The starting design was an antibody Fv set against a DUF2283 domain-containing protein from Microcystis aeruginosa. All structures and outcomes here came from computer prediction, and none was confirmed by experiment.

Target: MYTGLGKLSIQSEKWRSGVVMFLNVKFCYEIQHFWAITSINIQSYLNFAKMIHALPQQDFWTAYDAKADILYINFYQPSLPADDSELTDNDVIIRYQADKIIGLSILNVSKIQSSQ

Starting design: VH: QVQLVQSGAEVKKPGSSVKVSCKASGGIYDNNDIGWVRQAPGQGLEWVGSVISDSGETNYARKFQGRVTITADKSSNIAYMELTSLRFEDTAVYYCARILTISPSPDSEDYYVILPVWGQGTTVTVSS VL: QSALTQPPSASGSPGQSVTISCTGTYNDIGLNDSVSWYQQHAGKVPKLMIFEVKSRKSGVPDRFSGSKSGNTASLTVSGLQAEDEADYYCSSSYANTYYIVFGGGTKLTVL

Predicted complex (target, then binder):
Amino acid sequence: MYTGLGKLSIQSEKWRSGVVMFLNVKFCYEIQHFWAITSINIQSYLNFAKMIHALPQQDFWTAYDAKADILYINFYQPSLPADDSELTDNDVIIRYQADKIIGLSILNVSKIQSSQ
Amino acid sequence: QVQLVQSGAEVKKPGSSVKVSCKASGGIYDNNDIGWVRQAPGQGLEWVGSVISDSGETNYARKFQGRVTITADKSSNIAYMELTSLRFEDTAVYYCARILTISPSPDSEDYYVILPVWGQGTTVTVSS
Amino acid sequence: QSALTQPPSASGSPGQSVTISCTGTYNDIGLNDSVSWYQQHAGKVPKLMIFEVKSRKSGVPDRFSGSKSGNTASLTVSGLQAEDEADYYCSSSYANTYYIVFGGGTKLTVL
């Protein structure tokens, strides 16, 4: 069990990773991952496109934090700061600014059941 | 909406062991990370420890280190907490709760955990 | 392990506001926004009310609000109603661990 020490050991550049825009050192590392794609599953992106088509709000950008297993969905570019948040029964955090929805945080993404 | 259902009440003698189960069902997830919290009669909430379902990694409060074993069966979605060398002060209601990892923003370097869903509790009574 | 300090009791009349404090160390409360609040009615299981200092779980009335200043977090219950009579526990989560510390609890009585 850790007290205080665990916070330091995880500190590194994580707070900037998983987002499209990065600083110098982490930026170079993350760019390498993007350019390393040598093959792609087209069917997965066709399925994704169909799901986007069905959404009420289709303009957004996303960032996936693999360490926390959280998908951030932001409806504004650049992202807006939240002044209020709400956790739903489906484990979605709805982020608000001045009573308007500015984004969603989808929690435990890797554990969400697949459906057919 | 995941539901956590725990095994029934236990009466144990000092020096013995107890194993409490916590089955998660429903909800939208294949598996769940589980934390254990106890509450002695008339007392507050006390963290016991946790298990990450996918890896089996555990975290135990120092007070219970060496006496508690928390496990998870990912395929059945059941977590277990076993407490050994029972003492009279271990008499309590033992809750399981689903652990949910959150972070304030994508720019945050840290994540934190909360307990949005709790089981009904299992009363463990240690008496001679 | 570090304990979070809450007053053992608090009270108010219907319609009034009550604030419950939760004091810890810099590492427990001051450093980050990991404070949560749980409500427990007598004989019932705890229920998450507030997380990340001030965010609410769905279904929690907006008369429950959270704040933090320095190493002290606060839960304010405005417009007190009879059903608000319960025990309230604060908690903090240590960053990047699956470990939670709880406060000692505050019994809120509605007079």

Residues are numbered sequentially along each chain. CDR-H1 of VH lay against target K111, I112 and Q113, while CDR-H3 reached from target D91 to K67, A68 and Y72. CDR-L2 of VL ran along an acidic target strand, pairing with the backbone of S85 and L87. Each new design was built on, and compared with, the best so far: the incumbent.

## Design 1: VH 30

The first substitution was D to S at VH position 30, where aspartate made a backbone hydrogen bond with target K111 and rested against Q113. Predicted binding was essentially unchanged, and the incumbent stayed. Serine lost the Q113 contact but kept the backbone bond, which needs no particular side chain.

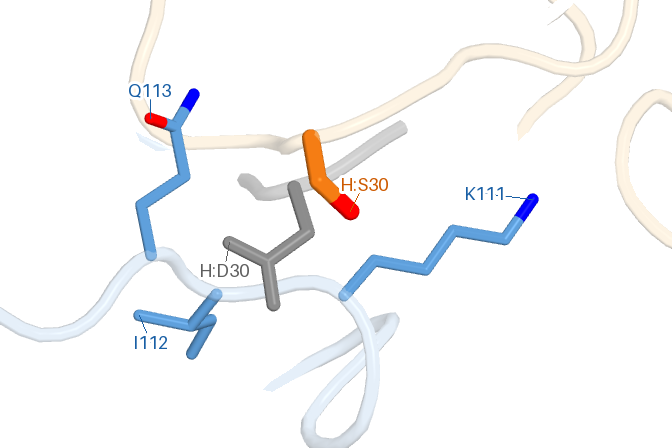
D to S at VH position 30 beside target K111, I112 and Q113, with the old side chain gray, the new one orange and target residues blue. The close-ups each come from a single predicted structure, whose polar contacts are dashed; the text follows the consensus of the predictions, so the two can differ.

## Design 2: VH 112

Y to N at VH position 112 replaced a CDR-H3 tyrosine that had no consistent target contact. The substitution was predicted to be tolerated but was not kept. Asparagine did not engage the target either, suggesting that the ring contributed little.

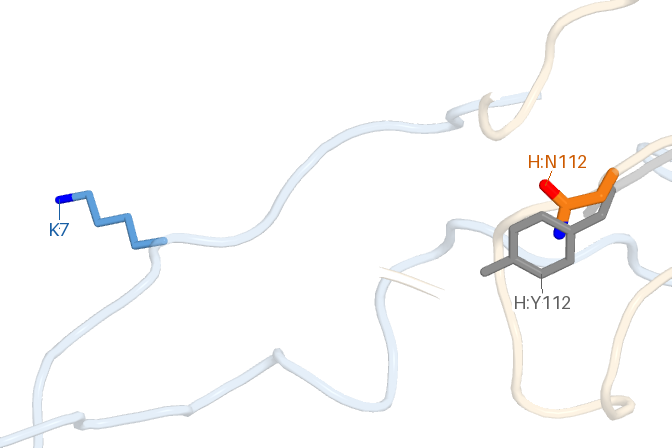
Y to N at VH position 112, shown with target K7.

## Design 3: VH 108

S to V at VH position 108 altered another CDR-H3 residue without a lasting contact. Predicted binding stayed level, and the incumbent remained. Valine grazed target D65, and VH Y111 settled against A68, apparently too little to matter.

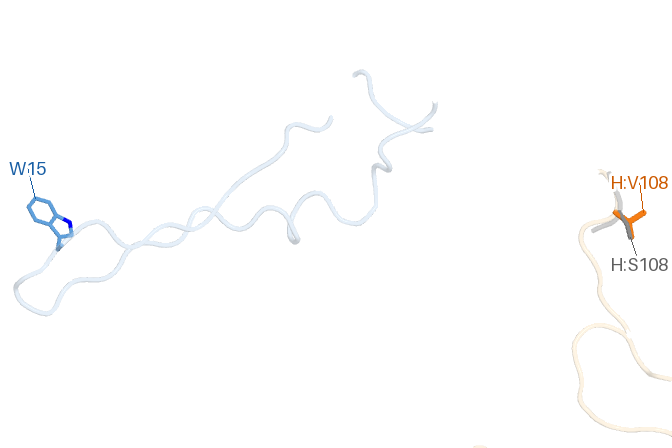
S to V at VH position 108, shown with target W15.

## Design 4: VL 56

R to G at VL position 56 removed an arginine that formed a salt bridge with target D84 and backbone hydrogen bonds with S85 and L87. The design was predicted to bind about as well as the incumbent, which stayed. Glycine lost the salt bridge but preserved the backbone pairing, probably the more important interaction here.

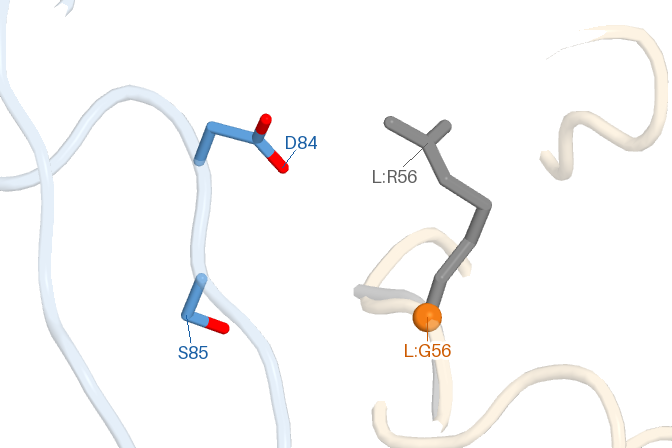
R to G at VL position 56, shown with target D84 and S85.

## Design 5: VH 110

D to E at VH position 110 lengthened an acidic CDR-H3 side chain that had no stable hold on the target. The predicted effect was neutral, so aspartate was retained. Glutamate carried the same charge and likewise found no partner.

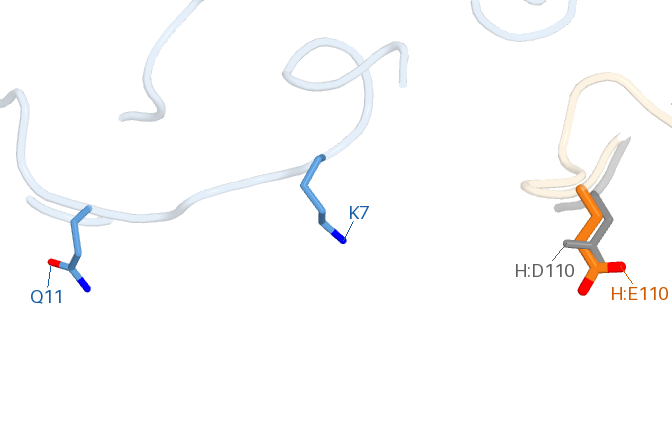
D to E at VH position 110, shown with target K7 and Q11.

## Design 6: VH 59 and VL 57

N to M at VH position 59 came with K to H at VL position 57. The asparagine had no steady target contact, while the lysine lay against target L87 and formed a salt bridge with D89. This design was a poorer predicted binder and was dropped.

Methionine stayed clear of the target, and VL F51 gained contact with target E86. Histidine still met L87, but this shorter, mostly uncharged side chain lost the bridge to D89. That loss was a plausible cause, although neither substitution was tested alone.

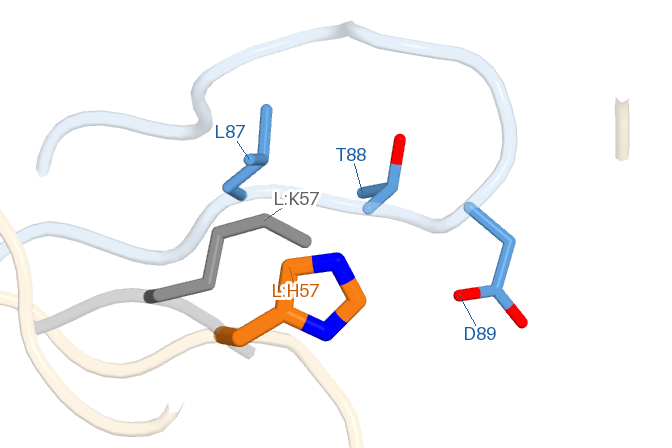
K to H at VL position 57, shown with target L87, T88 and D89.

## Design 7: VH 30 and 102

This design combined D to N at VH position 30 with I to N at VH position 102. The aspartate contacted target K111 and Q113, and the isoleucine only brushed I70, I93 and L107. Predicted binding hardly moved, and neither substitution was adopted. VH N30 preserved the aspartate's contacts without its charge, and VH N102 leaned on target L107. Neither original side chain appeared essential.

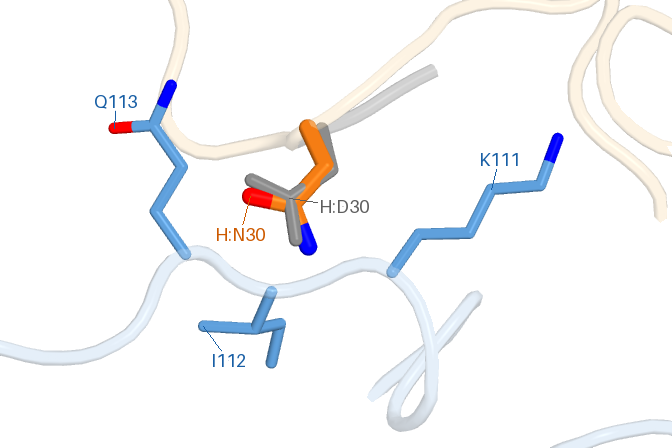
D to N at VH position 30, shown with target K111, I112 and Q113.

## Design 8: VH 29

Y to G at VH position 29 removed a CDR-H1 ring that sat against target D91, N108, K111 and I112. The tyrosine also hydrogen-bonded to D91 and the L107 backbone, and through its own backbone to Q113. The substitution was predicted to be severely damaging and was discarded.

The variant could not be placed on the target with confidence, so its contacts were unknown. Glycine presumably left the tyrosine's niche empty and may also have loosened the loop.

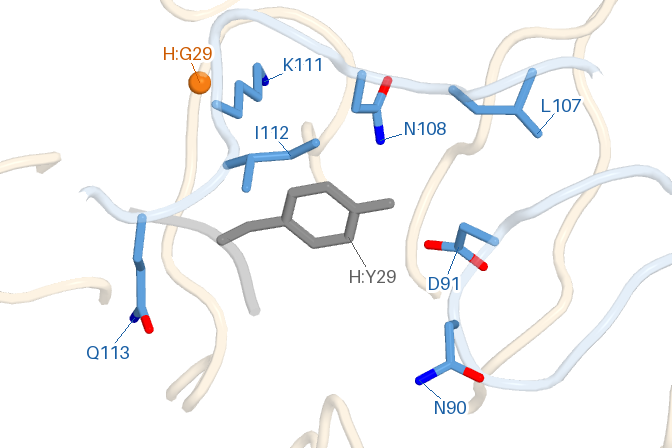
Y to G at VH position 29, laid onto the incumbent's pose, with target N90, D91, L107, N108, K111, I112 and Q113.

## Design 9: VH 29

Y to F at VH position 29 took away only the hydroxyl, the group able to bond with target D91 and the L107 backbone. Predicted binding matched that of the incumbent, which stayed. Phenylalanine lost those bonds but kept the packing and the backbone bond to Q113. Set beside glycine, this suggested that filling the space mattered more than the hydroxyl.

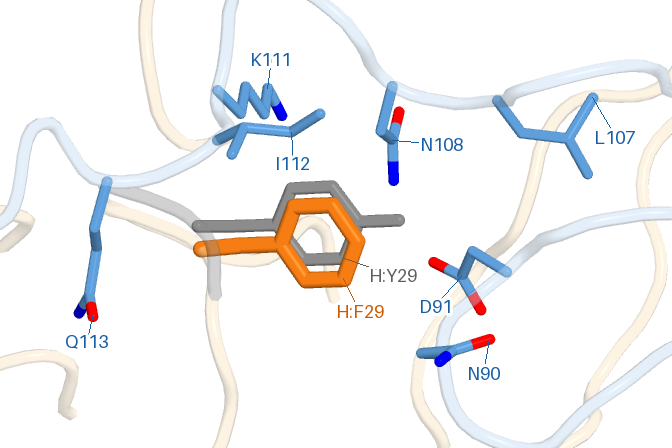
Y to F at VH position 29, shown with target N90, D91, L107, N108, K111, I112 and Q113.

## Design 10: VH 100

L to H at VH position 100 replaced a CDR-H3 leucine nestled against target L87, D91 and L107. The design was predicted to bind neither better nor worse, and leucine remained.

Histidine gave up L87 but hydrogen-bonded to D91 and N108. Nearby, VH T101 bonded to the target A68 backbone, VH I102 met L107, and VH Y111 met A68. The new contacts may simply have offset the lost hydrophobic one and the cost of burying a polar ring.

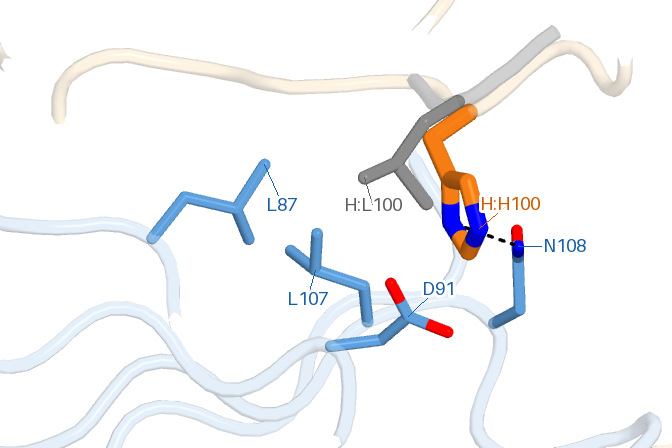
L to H at VH position 100, shown with target L87, D91, L107 and N108.

## Design 11: VH 29 and 59

Y to R at VH position 29 was paired with N to V at VH position 59. The tyrosine filled the niche beside target D91, while the asparagine made no regular contact. The pair was predicted to be tolerated, without displacing the incumbent.

Arginine packed against the same residues as tyrosine, formed a salt bridge with target D91 and hydrogen-bonded to the backbone of N90, L107 and N108. VH I28 gained contact with N90, and valine stayed off the target. A long side chain could apparently stand in for a ring.

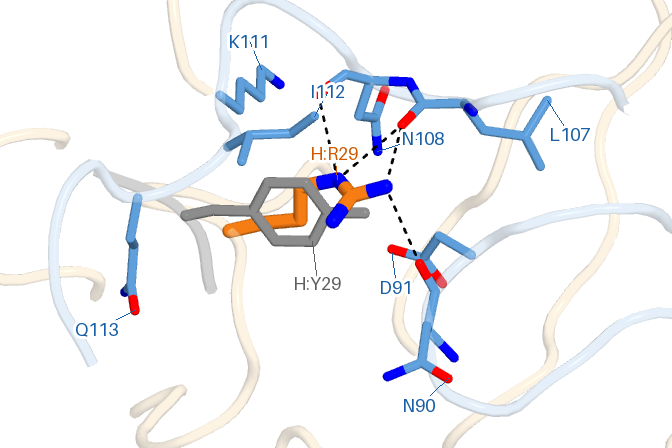
Y to R at VH position 29, shown with target N90, D91, L107, N108, K111, I112 and Q113.

## Design 12: VH 101

T to K at VH position 101 changed a CDR-H3 threonine that rested on target A68. The design was a better predicted binder and became the incumbent.

Lysine kept the A68 contact and added a hydrogen bond to the backbone of target K67. VH Y111 also met A68, while VH Y29 lost its bond to the L107 backbone. Lysine's reach probably secured this target loop, and its charge may have suited the neighboring D65 and D69, though no salt bridge appeared.

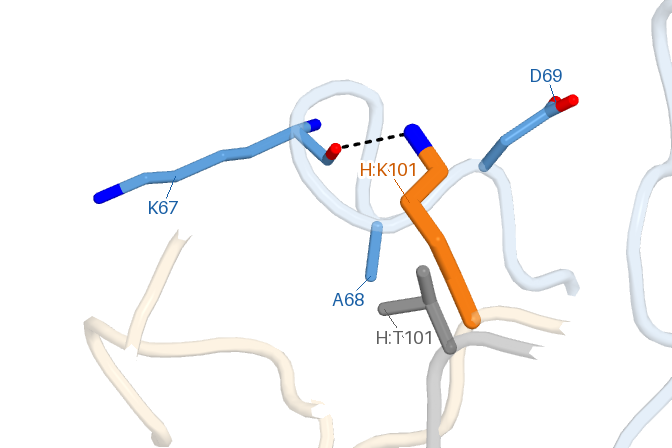
T to K at VH position 101, shown with target K67, A68 and D69.

## Design 13: VH 30 and VL 55

D to S at VH position 30 returned, now with S to G at VL position 55. The aspartate contacted target K111 and Q113, and the VL serine lay against target S85. Predicted binding was stronger, and both substitutions joined VH K101 in the new incumbent.

VH S30 kept only the backbone bond to K111, VL G55 scarcely reached S85, and VL F51 gained contact with target E86. These contacts did not clearly explain the gain. Glycine might have eased CDR-L2 against the strand, but it was never tested alone, and the serine substitution had been neutral only in an earlier background.

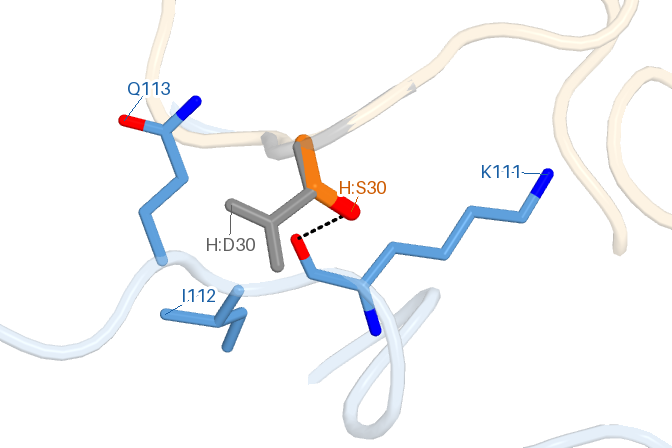
D to S at VH position 30, shown with target K111, I112 and Q113.

## Design 14: VH 31 and 58

N to S at VH position 31 was joined by T to A at VH position 58. The asparagine hydrogen-bonded to and lay against target K111, while the threonine had no persistent contact. Predicted binding was much the same, and the incumbent stood.

Serine kept the hydrogen bond but not the packing, and alanine made no steady contact. The salt bridge to target K111 passed from VH D33 to VH D54, and VH P106 met target A63. Swapping one acidic partner for another may have left the balance intact.

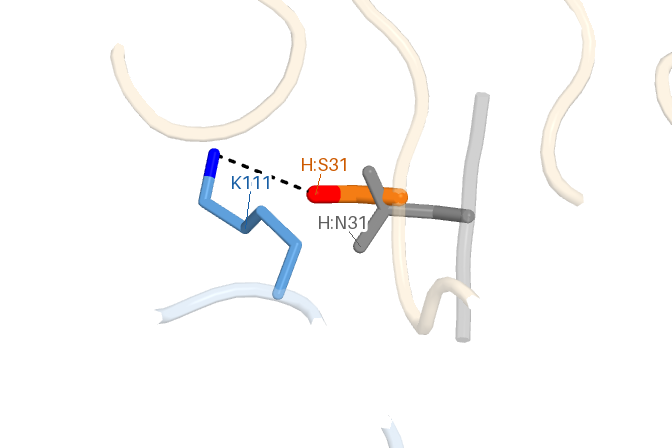
N to S at VH position 31, shown with target K111.

The best design overall was design 13, carrying D to S at VH position 30, T to K at VH position 101 and S to G at VL position 55. It was a far better predicted binder than the starting design, with a confidently modelled interface.

Final design: VH: QVQLVQSGAEVKKPGSSVKVSCKASGGIYSNNDIGWVRQAPGQGLEWVGSVISDSGETNYARKFQGRVTITADKSSNIAYMELTSLRFEDTAVYYCARILKISPSPDSEDYYVILPVWGQGTTVTVSS VL: QSALTQPPSASGSPGQSVTISCTGTYNDIGLNDSVSWYQQHAGKVPKLMIFEVKGRKSGVPDRFSGSKSGNTASLTVSGLQAEDEADYYCSSSYANTYYIVFGGGTKLTVL

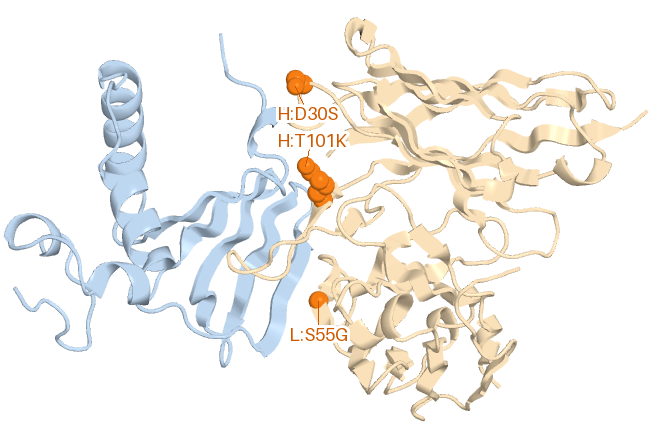
The whole final complex, with the target pale blue, the binder pale orange and side chains that differ from the start as orange spheres.

For this target, the predictions favored a large side chain at VH position 29, packed among target D91, N108, K111 and I112. Tyrosine, phenylalanine and arginine all served. They also favored lysine at VH position 101, reaching the target K67 backbone, and the combination of VH S30 with VL G55. The final model retained backbone pairing by CDR-L2 along target S85 to L87, VH L100 against target L87 and L107, and salt bridges from VH D33 to target K111, VH R98 to D91 and VL K57 to D89.

The predictions argued most strongly against glycine at VH position 29 and, less certainly, against giving up the positive charge at VL position 57. They showed no gain from the substitutions tried at VH positions 108, 110 and 112, which lay at or beyond the edge of the interface.